# Side-chain requirements of a nanobody modelled against aspartate kinase

The starting design was a 118-residue nanobody (VHH), modelled against a largely helical surface of aspartate kinase from a Clostridiales bacterium. Every structure and binding outcome described here was a computed prediction, not a measurement.

Target sequence: MAKTISAVYNAALITFIRSTPPRYVIDTYTPLAVISSGSRYTFLYKDEKDALRATRLLAASDIDALYTPCAILIVGGYGMRRAIGEIETVIENAGASVFAMSVSEGSLLFAVSCESAKKAYSALCSAISLSP

Starting nanobody: QVQLVESGGGLVQAGGSLRLSCAASGSTSGIDAMGWYRQAPGKQRDFLAVIVDNRLSDYADSVKGRFTISRDNAKNTAYLQMNSLKVEDTAVYYCAARDLDIPRGTYWGQGTQVTVSS

Structure prediction before any mutation:
């Protein structure tokens, strides 16, 4: 597989506490990724409008969500899971904070701070060279 | 602008049932979600149920299995079917309608009293 780097710059994540997954929110405004630890949920949206709508729908059920604007850095390619630590280091050295990460078969998603997201993207492109 | 009028409150014995209605009028086309809440004297308003897209609903744990929210878009009306009522369900019940595209896009009804006697 070819290695790829892409970015979404007008994304957001929301973080909240709930004992069970809020299916009415997930089914209405489907997040790009769901990350959970116990009762703590983080929903990643590539569209700020959907993140805001999801936040307001949670508020309708008396669930307060922390809304965090972010960028999403998407690293695609075979075997990139082995390089997660190196990728995080490159992102952090470029001045971006990693807020959340999601791993799938063909890609890694990094939710990162907005201000340095373009620097982190460029640093990833330089550090992750394509090789056969 | 949206106006909400609740109805169907009253006095009912414990174990009984009651159905509340919330009729919405005005500029209702932007309303994405409707919900029911209650407030007992001296307490904070509590969430009970919400419905979005006329099909997707959620409930507070305290009423799950006893209360059912539904919505009829043709009548611009939300309903709360309340079964197996308890004395602790006594409160003023409020309807809310929400435009999820607007910050603070919530409209409230005036409330209807529900009293559950033992």
């Amino acid at each position: 597989m070819a290695k790829t780097i892409s970015a979404v710059y007008n994304a957001a994540l929301i973080t909240f506490i709930r004992s069970t997954p809020p299916r009415y929110v997930i089914d209405t405004y489907t997040p790009l990724a769901v990350i959970s630890s116990g009762s703590r949920y983080t929903f990643l949206y590539k569209d700020e409008k959907d993140a805001l709508r999801a936040t307001r729908l949670l508020a309708a059920s008396d669930i307060d969500a922390l809304y965090t604007p972010c960028a999403i850095l998407i690293v695609g390619g075979y075997g990139m899971r082995r390089a997660i630590g190196e990728i995080e280091t490159v992102i952090e050295n470029a001045g971006a904070s990693v807020f959340a990460m999601s791993v799938s078969e063909g890609s890694l998603l990094f939710a990162v701070s907005c201000e340095s997201a373009k620097k982190a993207y460029s640093a990833l492109c330089s550090a992750i060279s394509l090789s056969p | 602008q949206v106006q909400l009028v609740e109805s169907g409150g009253g006095l009912v014995q414990a174990g009984g049932s009651l159905r509340l209605s919330c009729a919405a009028s005005g500029s209702t086309s932007g309303i994405d979600a409707m919900g029911w809440y209650r407030q007992a004297p001296g307490k904070q308003r509590d969430f009970l149920a919400v419905i979005v897209d006329n099909r997707l609903s959620d409930y507070a744990d305290s009423v799950k299995g006893r209360f059912t929210i539904s919505r009829d878009n043709a009548k611009n009306t939300a309903y709360l079917q309340m079964n197996s009522l308890k004395v602790e369900d006594t409160a003023v019940y409020y309807c809310a309608a929400r435009d999820l595209d607007i910050p603070r896009g919530t409209y409230w009804g005036q409330g209807t009293q529900v009293t559950v006697s033992s």

Residues were numbered sequentially along each chain, without an antibody scheme. In the binder's framework, Y37 hydrogen-bonded to the backbone of target A60, while F47 lay against target A60, S61 and D62 and made a backbone hydrogen bond with the last. In CDR2, V50, V52 and L56 together covered target Y24, D27, T28 and L57, and D58 formed a salt bridge with target R18.

In CDR3, R98 rested on target A60, L100 sat among target Y29, R56 and L57, D101 paired with target R53, and P103 leaned on target R56. Each mutant was compared with its parent, the best design at that point, and all substitutions were in the binder.

## 1. R98Y and L100Y

Due to R98Y and L100Y, the predicted interaction was weakened, and the parent was kept. The nanobody adopted a different pose. Position 98 left target A60 for R23, Y24 and D27, hydrogen-bonding to D27. Position 100 left target Y29, R56 and L57 to lie against R18 and S61, with backbone hydrogen bonds to R18 and T20. One or both aromatic rings may have fitted the original arrangement poorly.

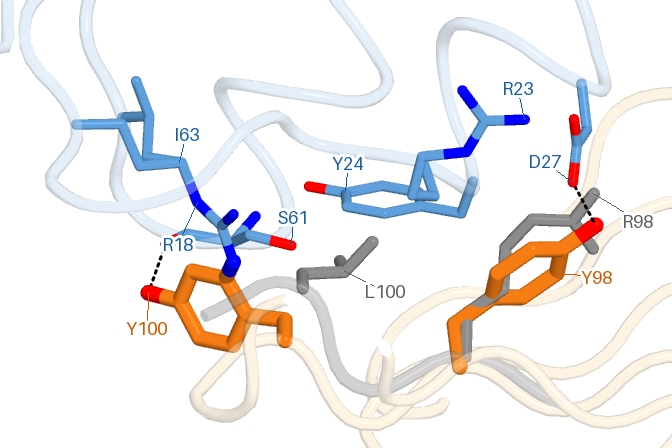
R98Y and L100Y, with the old binder laid onto the new pose, showing old side chains in gray, new ones in orange and target R18, R23, Y24, D27, S61 and I63 in blue. Dashes in these pictures mark polar contacts in a single prediction; the text follows the consensus of the predictions, so the two can differ.

## 2. D58I

All told, the D58I mutant was predicted to bind far more weakly, and it was discarded. The CDR2 aspartate had paired with target R18 and rested against Y24, whereas the mutant could not be placed reliably. Isoleucine cannot complement an arginine's charge, which suggested that the salt bridge helped anchor the nanobody.

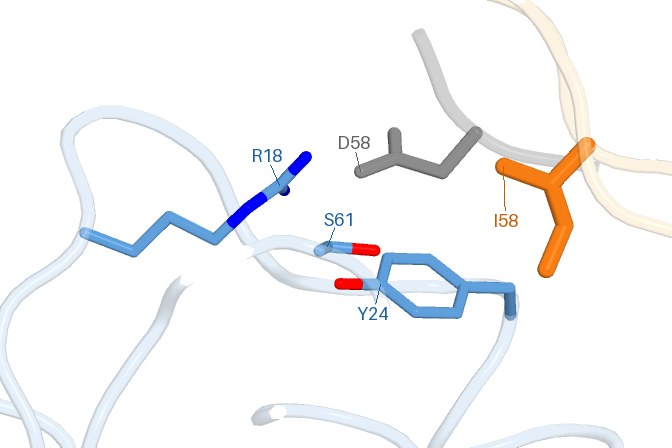
D58I with target R18, Y24 and S61.

## 3. L56R and D101N

With L56R and D101N, predicted affinity worsened sharply, and neither was retained. Binder L56 had covered target Y24, D27 and T28, while binder D101 had made a salt bridge with target R53 and a backbone hydrogen bond with R56. No dependable pose emerged for the mutant. Either charging a hydrophobic contact or neutralizing an ionic one could have been responsible.

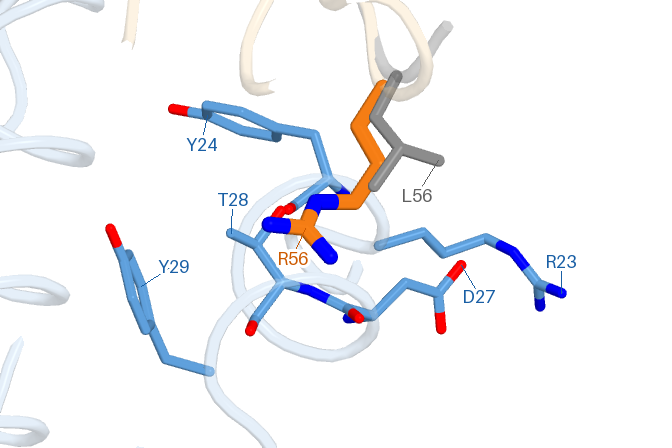
L56R, with the mutant laid onto the parent's pose, beside target R23, Y24, D27, T28 and Y29.

## 4. D58E and L100D

There was reason to expect that D58E with L100D would make binding much weaker, so the parent stood. The mutant had no well-defined placement. Glutamate preserved the charge that had faced target R18 but lengthened the side chain, and aspartate put a charge where leucine had met target Y29, R56 and L57. This mutant could not separate the two effects.

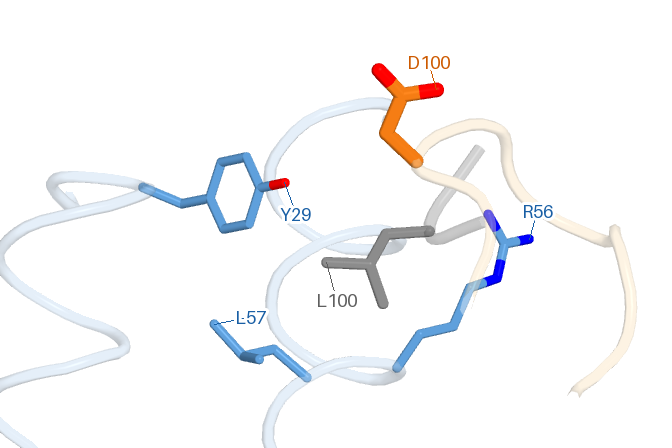
L100D, with the mutant superimposed on the parent's pose, near target Y29, R56 and L57.

## 5. D53N and I102L

When D53N and I102L were introduced, the computed verdict was improved binding, and this mutant became the parent. Before and after, CDR2 position 53 only grazed target T28, and CDR3 position 102 only grazed target R56. Binder V52 and L56 lost their packing against target T28, as did binder P103 against target R56. The contacts therefore did not explain the gain, and neither substitution could be credited alone.

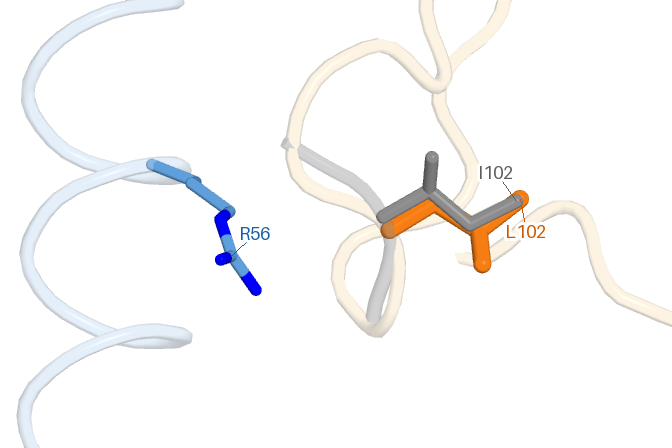
I102L beside target R56.

## 6. N53G and D58G

On introducing N53G and D58G, we saw much looser modelled binding and kept the parent. Binder G53 lost its marginal contact with target T28, while binder G58 gave up the salt bridge to target R18 and scarcely reached Y24. The pose shifted, and binder L56 no longer lay against target Y24. Together with D58I, this pointed to a need for the carboxylate at 58, although extra flexibility from two glycines may have contributed.

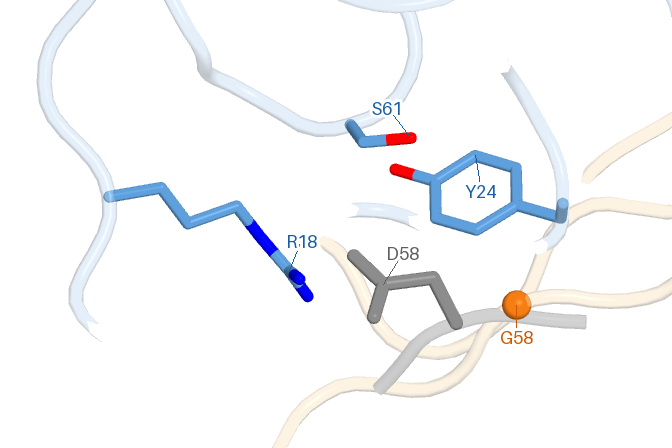
D58G with target R18, Y24 and S61.

## 7. R55G

Owing to R55G, the predicted interaction was reinforced, and the substitution was carried forward with D53N and I102L. Neither arginine nor glycine at this CDR2 position touched the target consistently. However, neighbouring binder N54 gained a hydrogen bond to target T28, and binder L100 gained contact with target R53. Glycine permits backbone angles unfavorable to other residues, so it may have helped indirectly by letting the loop settle.

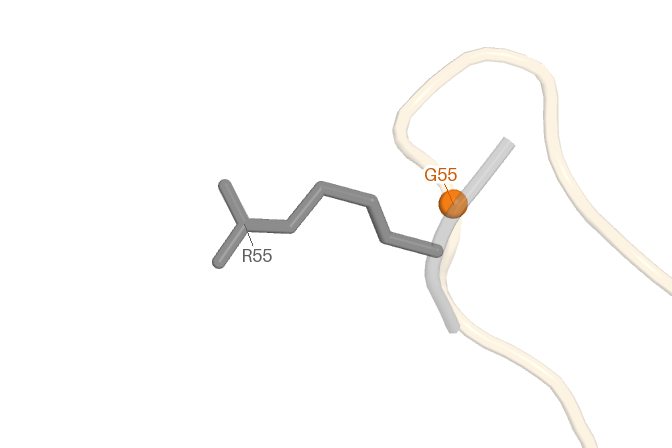
R55G, with no target residue near enough to be drawn.

## 8. V50I

Overall, the V50I mutant was predicted to bind much like the parent, and it was not adopted. The larger CDR2 side chain kept its contact with target Y24 and also reached A60, but binder F47 lost its own contact with that alanine. One hydrophobic contact appeared to have been traded for another.

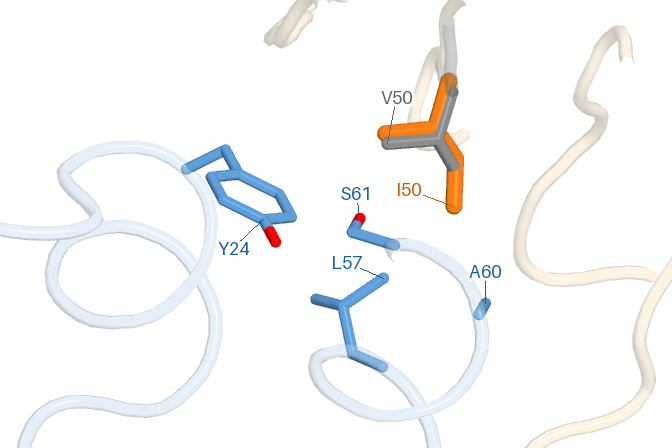
V50I among target Y24, L57, A60 and S61.

## 9. D101Y and P103L

For D101Y with P103L, computed affinity worsened, and the pair was dropped. Binder Y101 lay against target R53 and made a backbone hydrogen bond with it, replacing the aspartate's salt bridge to R53 and backbone bond to R56. Where proline had only brushed target R56, binder L103 contacted target L52, R53 and R56, with a backbone hydrogen bond to the last. Binder L100 meanwhile lost its packing on target R53. The added hydrophobic surface may have failed to repay the lost charge pair.

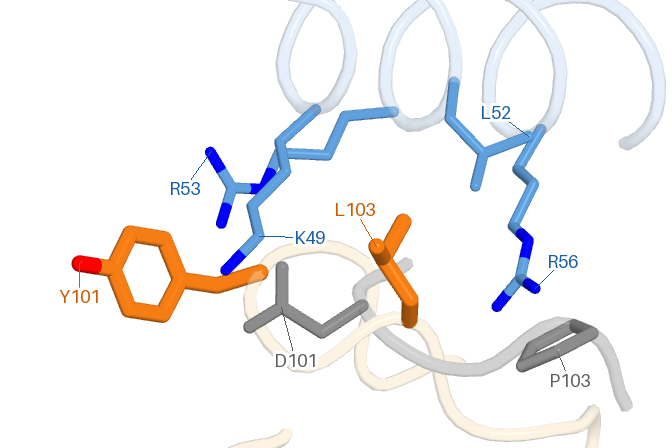
D101Y and P103L with target K49, L52, R53 and R56.

## 10. L100S

The modelling gave reason to expect that L100S would make binding far weaker, and the parent was retained. Leucine had contacted target Y29, R53, R56 and L57, with a backbone hydrogen bond to R56, but the serine mutant found no reliable pose. An aromatic ring, a leucine and the aliphatic stems of arginines offer a nonpolar surface, for which serine was probably too small and polar.

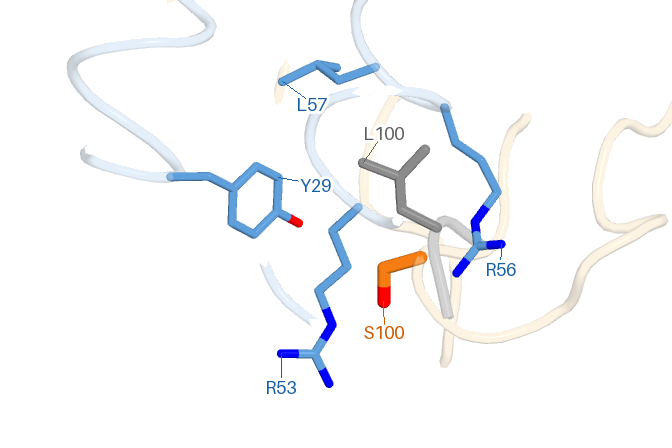
L100S with target Y29, R53, R56 and L57.

## 11. L102V

When L102V was introduced, the predicted verdict was essentially no change in binding, so leucine stayed. Both side chains only skimmed target R56, consistent with a peripheral position that accepted either aliphatic residue. Binder D101 lost its backbone hydrogen bond to target R56 at no evident cost.

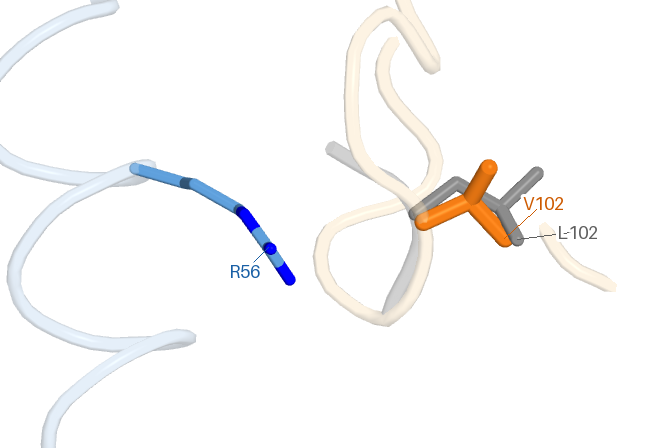
L102V beside target R56.

## 12. A33T and N54D

When we introduced A33T and N54D, we saw far looser predicted binding, and neither was kept. CDR1 position 33 remained in marginal contact with target L57, while position 54 lost its hydrogen bond to target T28 and made no lasting contact. Aspartate lacks asparagine's side-chain donor and might have been repelled by nearby target D27. That offered a plausible explanation, although a cost from A33T could not be excluded.

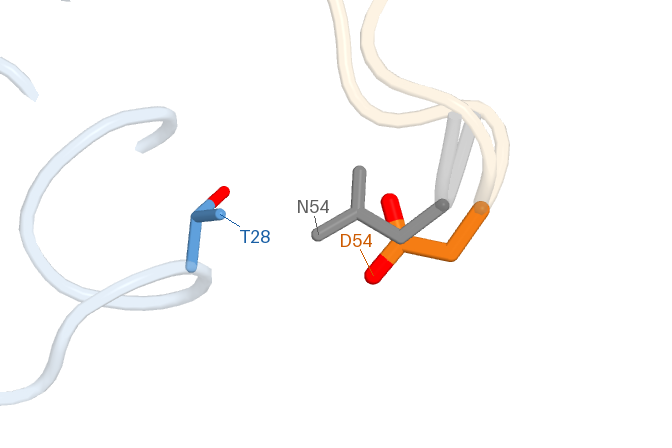
N54D beside target T28.

## 13. L100Q

Due to L100Q, the modelled interaction was severely undermined, and the mutant was set aside. Glutamine hydrogen-bonded to target Y29 and preserved the contact with R53 and the backbone bond to R56, but lost leucine's packing against Y29, R56 and L57. Elsewhere, binder D32 gained a hydrogen bond to target Y29, binder V52 reached target Y24 and T28, and binder F47 lost its backbone bond to target D62. New polar contacts apparently could not replace the nonpolar fit.

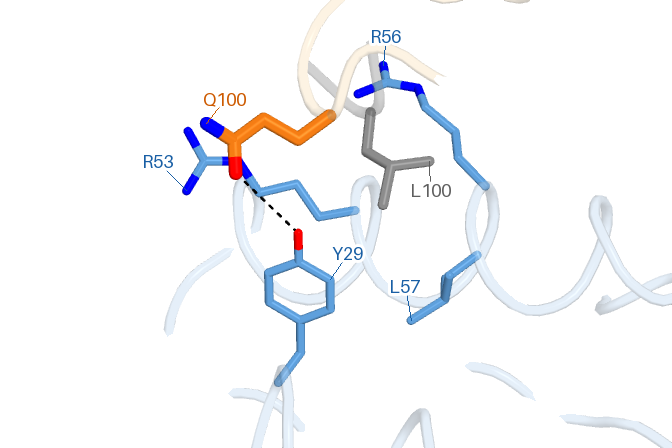
L100Q among target Y29, R53, R56 and L57.

## 14. L100D

All told, the L100D mutant was expected to bind far more weakly, leaving the parent in place. Leucine's contacts with target Y29, R53, R56 and L57 gave way to an uncertain pose. Despite the two arginines, this patch seemed to need hydrophobic bulk more than an opposite charge. L100D might thus have sufficed to impair the fourth mutant, leaving the effect of D58E unresolved.

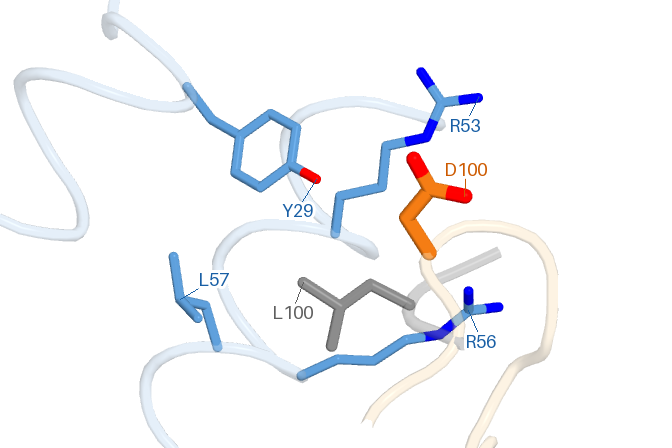
L100D with target Y29, R53, R56 and L57.

## 15. R98P

With R98P, predicted affinity declined, and arginine was retained. It had rested on target A60, whereas proline barely reached target R56 and A60. Backbone hydrogen bonds to target R56 passed from binder L100 and D101 to binder D99, L102 and G105, and L100 lost its packing against target L57. Proline's constrained backbone probably rearranged CDR3 at the expense of the leucine's fit.

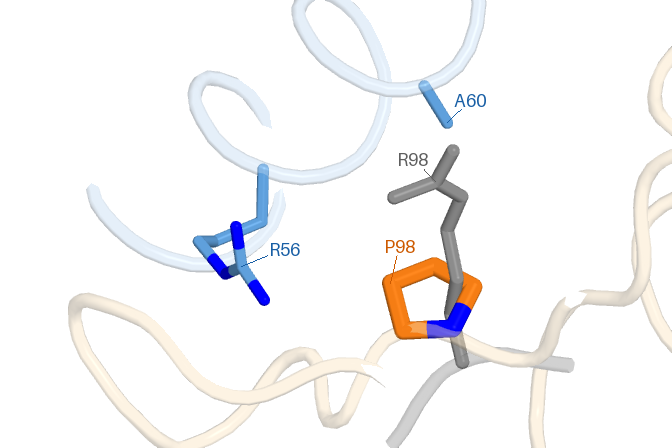
R98P near target R56 and A60.

## 16. V52I

There was reason to expect that V52I would make binding neither appreciably stronger nor weaker, and valine was kept. Isoleucine extended this CDR2 position's contacts from target L57 alone to Y24 and T28 as well, while binder L100 lost its packing against target R53. As with V50I, the gain and loss may have cancelled.

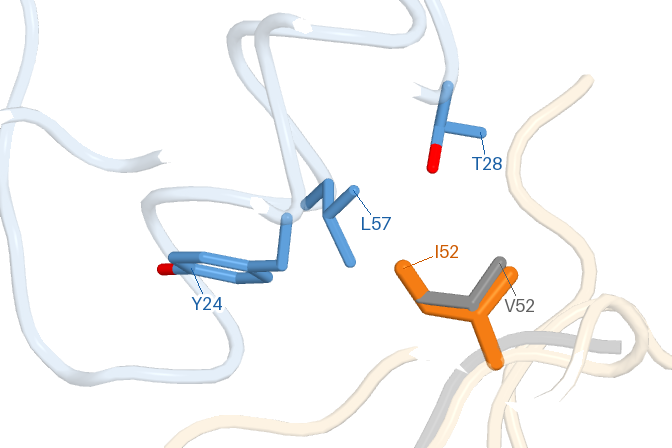
V52I with target Y24, T28 and L57.

## The final design and the target's preferences

The best design was the seventh mutant, which carried D53N, R55G and I102L. It had a confidently modelled interface and was predicted to bind far better than the starting nanobody.

Final nanobody: QVQLVESGGGLVQAGGSLRLSCAASGSTSGIDAMGWYRQAPGKQRDFLAVIVNNGLSDYADSVKGRFTISRDNAKNTAYLQMNSLKVEDTAVYYCAARDLDLPRGTYWGQGTQVTVSS

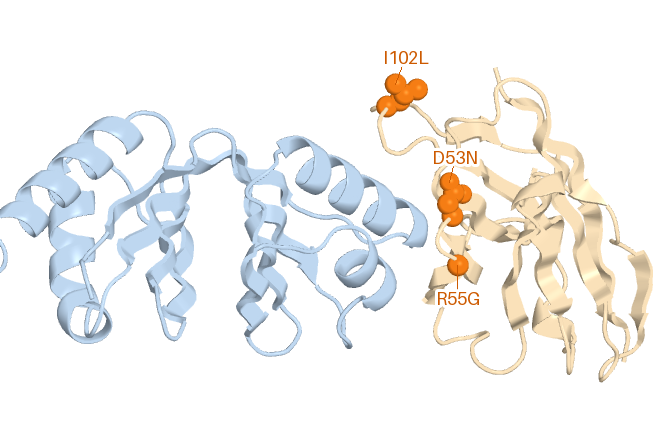
The whole final complex, with the target in pale blue, the binder in pale orange and the side chains that differ from the start as orange spheres.

Most clearly, the predictions favored leucine at binder position 100, seated against target Y29, R53, R56 and L57. They also favored aspartate at 58 opposite target R18. On the less direct evidence of paired substitutions, they favored aspartate at 101 opposite target R53, asparagine at 54 to hydrogen-bond with target T28, and leucine at 56 over target Y24 and D27. Loop shape appeared to matter too, since glycine was preferred to arginine at binder position 55, and arginine to proline at 98. Framework Y37 and F47 held the target's A60 to D62 segment but were never varied.

Conservative aliphatic exchanges at binder positions 50, 52 and 102 made little predicted difference on their own. The substitutions to avoid, by these predictions, were polar or charged residues at 100, loss of the acid at 58, proline at 98 and, more tentatively, loss of the acid at 101 or addition of one at 54.